# Mutations in a nanobody against a DUF596 domain-containing protein

The nanobody covered a surface made largely of loops, with contributions from helices and strands, on a DUF596 domain-containing protein from Archangiaceae. Tryptophans, leucines and prolines lay there among charged side chains and exposed backbone. All the structures and changes in binding described here came from computation, not experiment.

Target sequence: MNIDKALEDARTSWVKAGADSDIGLWWIADDVRQLKPDASEEEIRRETLRALQPLLSQGLLRAVNLLPGGAYHPWEGSVDEQLARIDSEWARLGRAPDLGDIVWFIGPESQERGRPSSR

Starting nanobody: EVQLVESGGGVVQPGGSLRLSCAASGFTGRYYIAYWYRQAAGIERELIASIINPRNIYYVDSVKGRFTISRDNSENTMYLQMNSLRAEDTGLYYCATTLYLGKPVLDVWGQGTLVTVSS

Predicted complex (target, then binder):
Amino acid sequence: MNIDKALEDARTSWVKAGADSDIGLWWIADDVRQLKPDASEEEIRRETLRALQPLLSQGLLRAVNLLPGGAYHPWEGSVDEQLARIDSEWARLGRAPDLGDIVWFIGPESQERGRPSSR
Amino acid sequence: EVQLVESGGGVVQPGGSLRLSCAASGFTGRYYIAYWYRQAAGIERELIASIINPRNIYYVDSVKGRFTISRDNSENTMYLQMNSLRAEDTGLYYCATTLYLGKPVLDVWGQGTLVTVSS
Repeated sequence: MNIDKALEDARTSWVKAGADSDIGLWWIADDVRQLKPDASEEEIRRETLRALQPLLSQGLLRAVNLLPGGAYHPWEGSVDEQLARIDSEWARLGRAPDLGDIVWFIGPESQERGRPSSR
Repeated sequence: EVQLVESGGGVVQPGGSLRLSCAASGFTGRYYIAYWYRQAAGIERELIASIINPRNIYYVDSVKGRFTISRDNSENTMYLQMNSLRAEDTGLYYCATTLYLGKPVLDVWGQGTLVTVSS
């Protein structure tokens, strides 16, 4: 398997998930882990942040908090500051990120939405 | 097909307690956000509690300290423990989930269970 191709395919899928709905850090980290099953958690973290950097810098994904009721609240700061925050919060976990840990990502045109969808 | 079924509603006096349950079928695992909403006559549904994980739990101010949301992943069941009930807590109580099942998002609602607090 070509790891570079697989990682590029993964990044494309993350951008699509953010455009269609949202995607959490836990999902991205898990995709990286599946591509590198022998890597340490520290290596997975570094590779995940490295994969995220161009997506955030190019505005293809935006870092947000998920608020009660499903609204998104954007993180402040530069991309470098956001990546440093993710890095430090992930290191403090002492484990792999799970659902709801640290940060979510949405696409550039995604707006506040109510979740779950009302009917 | 994913379904949510609430139970545990009923008639109780002010100051009393009820425990609502929400049994999920059609999925397993822990990759979901759980919510409890209530709807009093003539008003829109109100989010009253949600849980993403044990560190990310929300309560609306009117129920803080009286209600507790929890879940038991081994039973695929979500709970709302309601203590110190008041007449204003009367209404239909709905559970809902946002599921991360390998596709972006799936929102599911229960049918509701009636809680009546009357002297």

At the start, the binder's CDR1 reached target W26, D98, W104, R115 and P116, while CDR2 lay against target P68 and L99. CDR3 spanned target S21, D22, W26, L99 and W104 and, with help from the framework, covered the target loop from R115 to S117. Each candidate was made from the best design so far, the parent, and compared with it.

1. T98R, in CDR3, ranked better than the starting design and became the parent. The threonine had only grazed target R115 and P116. The arginine formed a salt bridge with target D22, lay against G114 and R115, and hydrogen-bonded to the R115 backbone. Its length and positive charge probably let it tie two separate target loops together.

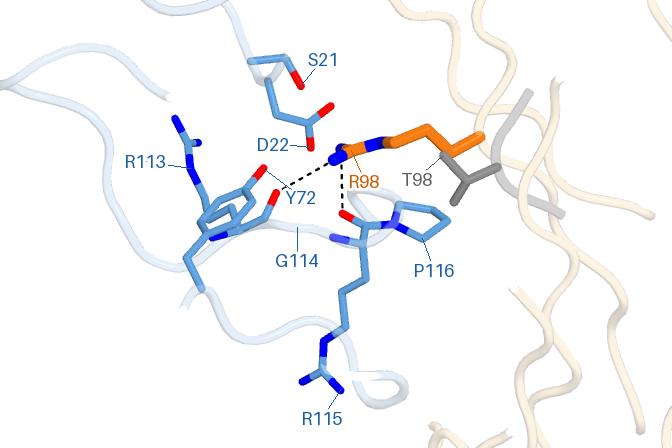
Binder mutation T98R near target D22, G114 and R115, with the old side chain in gray, the new one in orange and target residues in blue. Throughout, dashed lines are the polar contacts of just the one model drawn; the discussion ignores those that don't recur across predictions.

2. Y31L in CDR1, together with R98F, ranked far worse. In the parent, binder Y31 rested on target W26 while R98 linked target D22 and R115; the candidate could not be placed reliably on the target. Phenylalanine can supply neither the salt bridge nor the hydrogen bond of arginine, a plausible cause, although the leucine may have contributed.

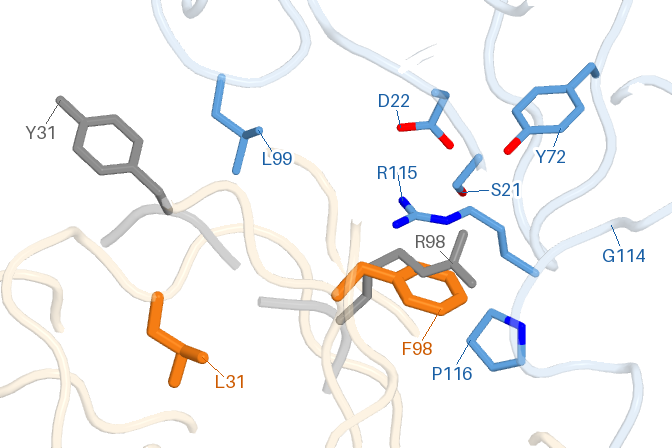
Binder mutations R98F and Y31L, with target D22, L99, R115 and P116.

3. The CDR2 mutation S50Y ranked worse than the parent. Serine had hydrogen-bonded to the backbone of target P68. Tyrosine bonded to the backbone of L67 instead and leaned on G69 and G70. The added contact brought no benefit, suggesting that a small side chain fitted better against this target loop.

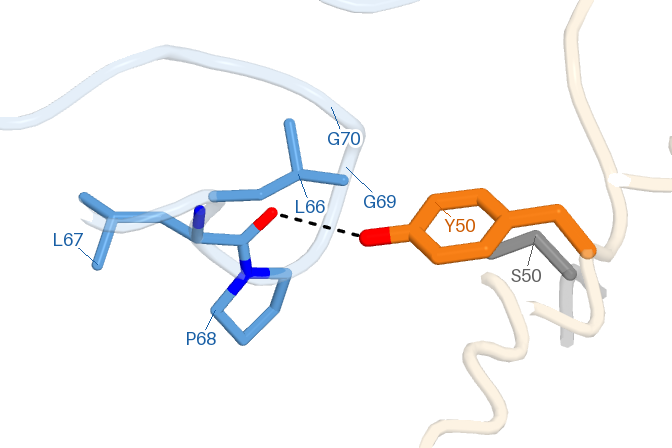
Binder mutation S50Y beside the target stretch from L66 to G70.

4. With R98G alone, the candidate ranked far worse. Glycine removed the side chain that had paired with target D22 and held the R115 backbone, and no dependable binding arrangement emerged. Those lost interactions were the likeliest reason, perhaps compounded by the extra flexibility that glycine gives a loop.

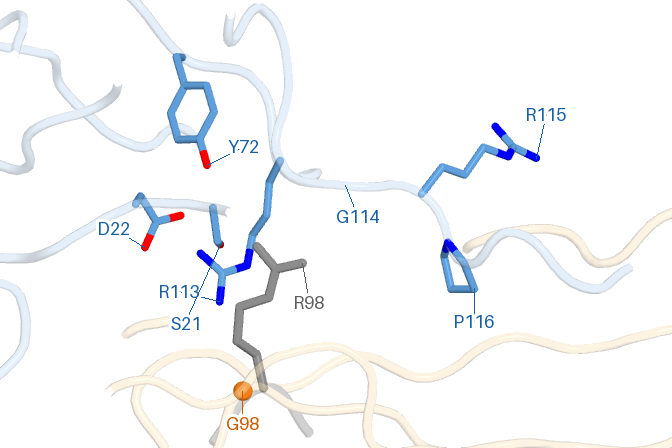
Binder mutation R98G, with target S21, D22, G114 and R115.

5. Y31N ranked about level with the parent, which was kept. Asparagine lay against target W26 just as tyrosine had. A large aromatic ring was apparently not required at this binder position, since a small polar amide could maintain the contact.

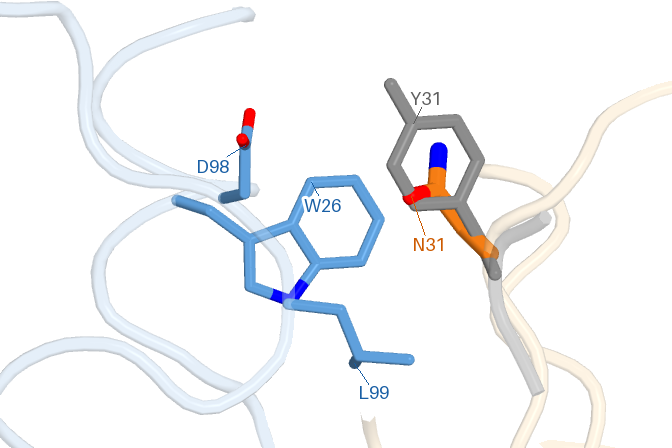
Binder mutation Y31N among target W26, D98 and L99.

6. Y100N, in CDR3, ranked far worse. The tyrosine had hydrogen-bonded to target D22 and nestled against D22, W26, L99 and W104, whereas asparagine only brushed D22, W26 and W27. Binder Y31 and I33 gained contact with target L99, and binder R98 a hydrogen bond to target S21, but these did not compensate. The amide was probably too small and polar to replace a ring in this hydrophobic patch.

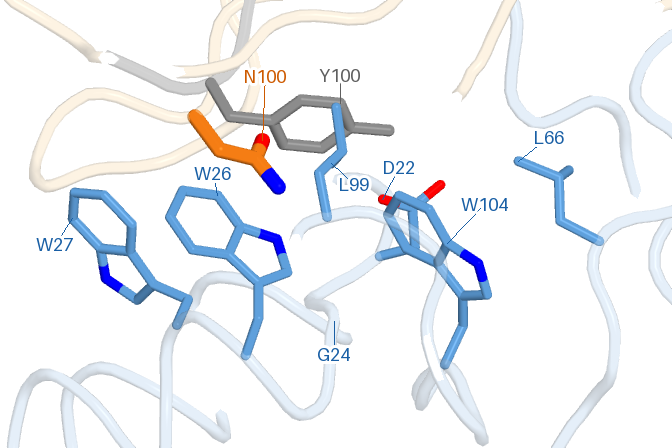
Binder mutation Y100N, with target D22, W26, W27, L99 and W104.

7. A candidate combining S50G and R98W ranked far worse. Glycine gave up the hydrogen bond to the target P68 backbone and hardly touched that residue. Tryptophan rested on target R115 and P116 but made none of the arginine's polar interactions. Elsewhere, binder I52 traded target L99 for P68, and binder K103 met target W27. Both mutations removed polar links, so neither could be blamed alone.

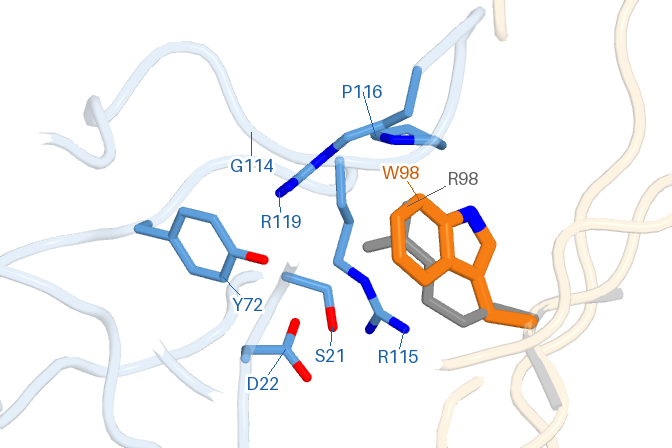
Binder mutation R98W near target D22, R115 and P116.

8. Y31R left the ranking essentially unchanged and was not carried forward. Arginine kept the contact with target W26 and added salt bridges to target D30 and D98. Binder R98 also gained a hydrogen bond to target S21, and binder R55 no longer sat near the similarly charged target R95. All of this looked favorable, so the contacts did not explain the lack of improvement.

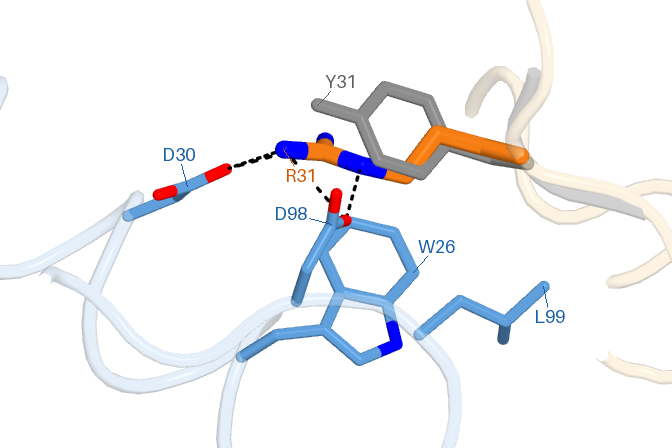
Binder mutation Y31R, with target W26, D30, D98 and L99.

9. In CDR2, N53W ranked far worse than the parent. Asparagine had hydrogen-bonded to the backbone of target L99, while tryptophan found no consistent contact. Binder Y31 lost target W26, although binder Y32 gained target L99 and binder K103 gained target W27. Exchanging a compact hydrogen-bonding group for a bulky ring seemed to disturb neighboring CDR1 as well.

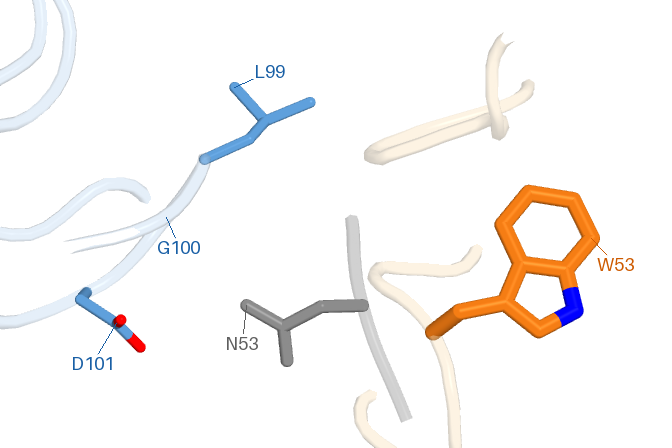
Binder mutation N53W beside target L99, G100 and D101.

10. Y31H ranked better and joined T98R in the new parent. Histidine preserved the packing against target W26 and added a hydrogen bond to target D98. Reaching D98 could not be the whole explanation, because arginine had done so without benefit. The compact polar ring may have suited the spacing of these two partners, with less flexibility to lose than arginine.

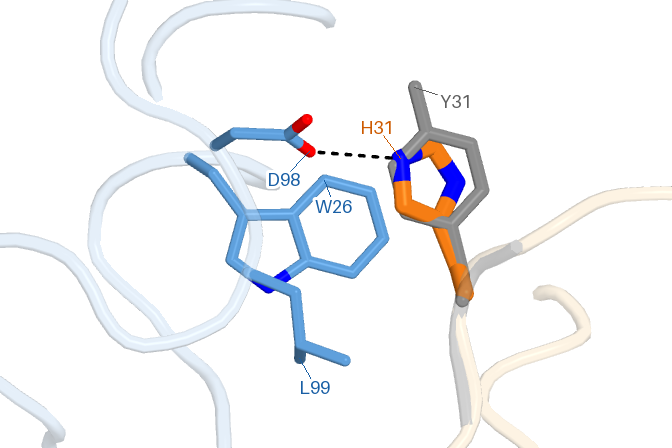
Binder mutation Y31H among target W26, D98 and L99.

11. The CDR1 mutation I33W ranked far worse. Isoleucine had made only light contact with target L66, L99 and W104 in this parent. Tryptophan pressed against L66, but binder I52 lost its own contact there, and binder Y37 and N53 lost their hydrogen bonds to the backbones of target P116 and L99, respectively. The larger ring probably crowded the interface.

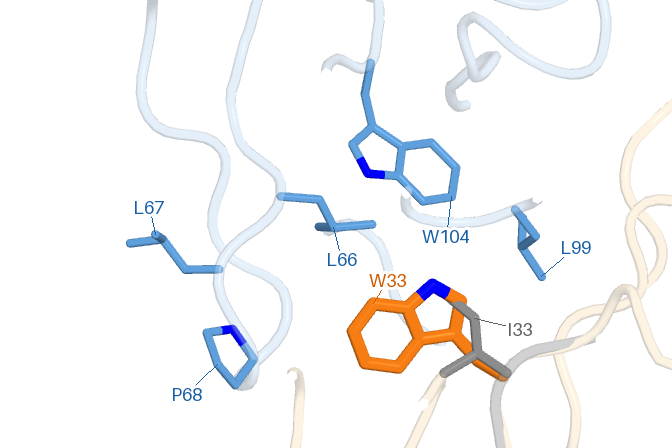
Binder mutation I33W, with target L66, P68, L99 and W104.

12. N56Q in CDR2 and P104R in CDR3 together ranked better, and both were carried forward. The longer glutamine settled against target G100, which asparagine had only skimmed. Binder position 104 stayed peripheral, brushing target D20 as proline and W27 as arginine. Hydrogen bonds also appeared from binder S50 to the target P68 backbone, from binder R98 to target S21, and from the binder G102 backbone to target W27. The gain may have been partly indirect and could not be assigned to either mutation.

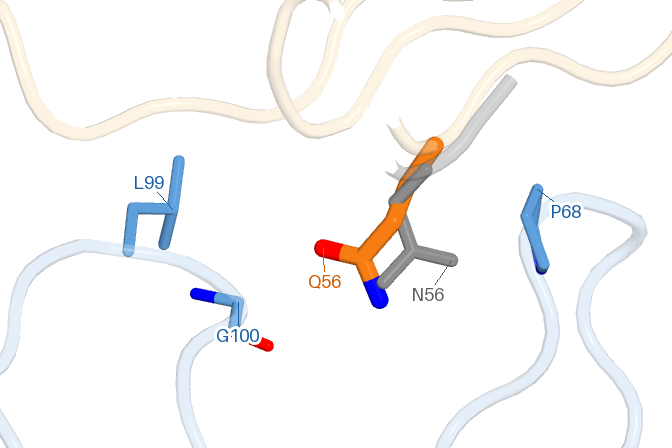
Binder mutation N56Q near target P68, L99 and G100.

13. Against this new parent, N53V ranked worse. Valine's side chain cannot hydrogen-bond to the target L99 backbone, and it made no lasting contact. Binder R30 and Y32 gained contact with target L99, and Y32 also with L66, while binder H31 lost target W26 and D98 and binder I33 lost target W104. As with tryptophan, the changes spread to CDR1, suggesting that the asparagine helped seat both loops.

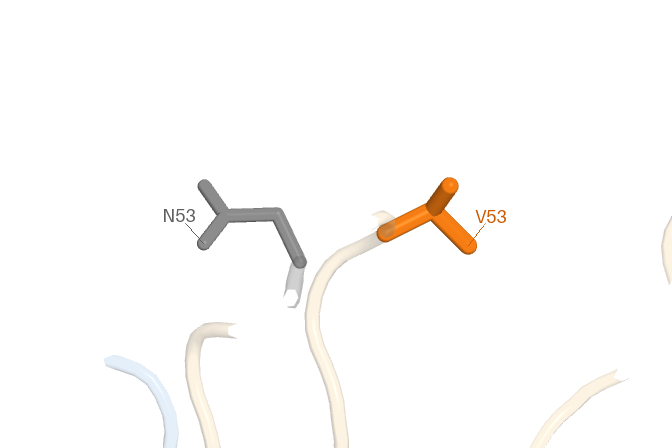
Binder mutation N53V, with the old binder superimposed on the new pose and no target residue near enough to be drawn.

14. Y100D paired with G102K, both in CDR3, ranked far worse. Binder Y100 had bonded to target D22 and covered W26, W27, L99 and W104, while the binder G102 backbone had bonded to target W27. The candidate's placement was too uncertain to assign contacts. Aspartate would remove the ring and bring negative charge near D22, and lysine might restrict the loop's shape, but the two effects were not separated.

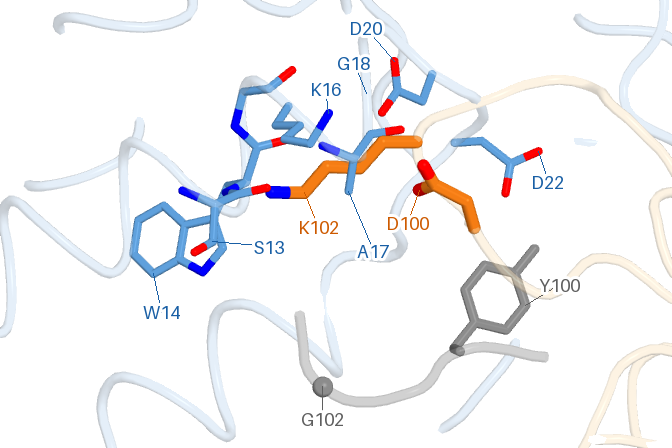
Binder mutations Y100D and G102K, overlaid on the parent's pose, with target W14, A17, D20 and D22.

15. D107L, in CDR3, ranked worse. The aspartate had rested on target P116, which leucine scarcely reached despite being more hydrophobic. Binder Y35 lost target R115, and binder Y37 exchanged its hydrogen bond to the P116 backbone for simple packing. Binder L47 swapped target G69 for P68, and binder Q56 gained a bond to the target G100 backbone. A looser fit around R115 and P116 seemed the likeliest cost.

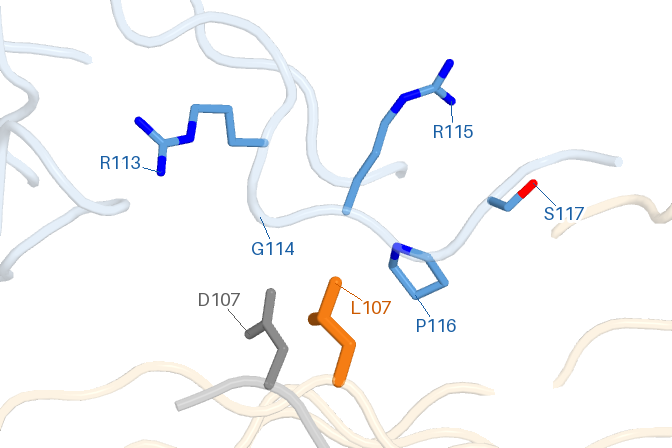
Binder mutation D107L beside the target stretch from R113 to S117.

16. The combination of Y35E in CDR1 and R98W ranked far worse. Glutamate abandoned the tyrosine's packing against target R115 and P116 and bonded to the G69 backbone. Tryptophan lay on target R115 and S117, without the arginine's links to S21, D22 and the R115 backbone. The nanobody shifted, bringing its R30 and Y32 onto target L99, while its H31 lost target W26 and D98 and its I33 lost target W104. Either mutation could have driven the movement.

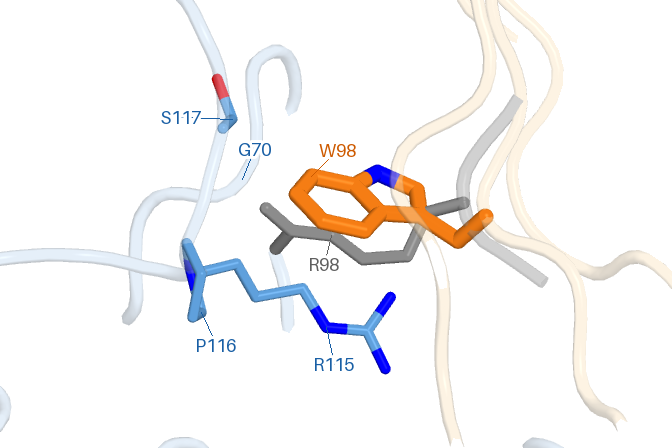
Binder mutation R98W near target R115, P116 and S117, with the old binder superimposed on the new pose.

17. I52W in CDR2, made with R98E, ranked far worse. Isoleucine had fitted against target L66, P68 and L99, and arginine had engaged target S21, D22 and R115. No trustworthy model of the new complex emerged. Glutamate would be expected to repel D22, and tryptophan may have been too large for the isoleucine's place, though their separate effects remained unknown.

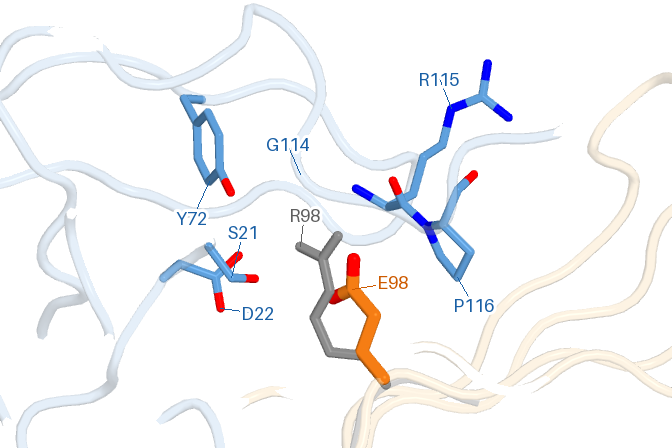
Binder mutation R98E, overlaid on the parent's pose, with target S21, D22 and R115.

The best design was candidate 12, carrying Y31H, N56Q, T98R and P104R. It ranked far better than the start, and its interface was predicted with confidence.

Final nanobody: EVQLVESGGGVVQPGGSLRLSCAASGFTGRHYIAYWYRQAAGIERELIASIINPRQIYYVDSVKGRFTISRDNSENTMYLQMNSLRAEDTGLYYCATRLYLGKRVLDVWGQGTLVTVSS

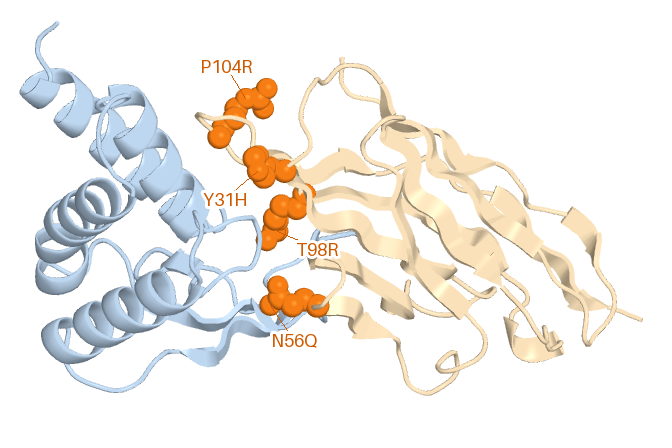
The whole final complex, with the target in pale blue, the binder in pale orange and the side chains that differ from the start as orange spheres.

The predictions favored a binder anchored by two CDR3 side chains. Arginine at position 98 joined target D22 and S21 to the R115 backbone, and tyrosine at 100 covered the target's hydrophobic W26, W27, L99 and W104 while also bonding to D22. Around them, the preferred designs used small polar residues, S50 and N53, to reach the target backbone, isoleucines at 33 and 52 against hydrophobic surface, and Y35 and D107 beside target P116. Binder position 31 tolerated several side chains but did best as histidine, touching target W26 and D98. Binder Q56 and R104 were supported only as a pair.

The predictions argued against bulky rings at binder positions 33, 50 and 53, and against hydrophobic replacements for N53 or D107. Above all, they favored keeping the binder's R98 and Y100, since every candidate that gave up either one ranked far worse.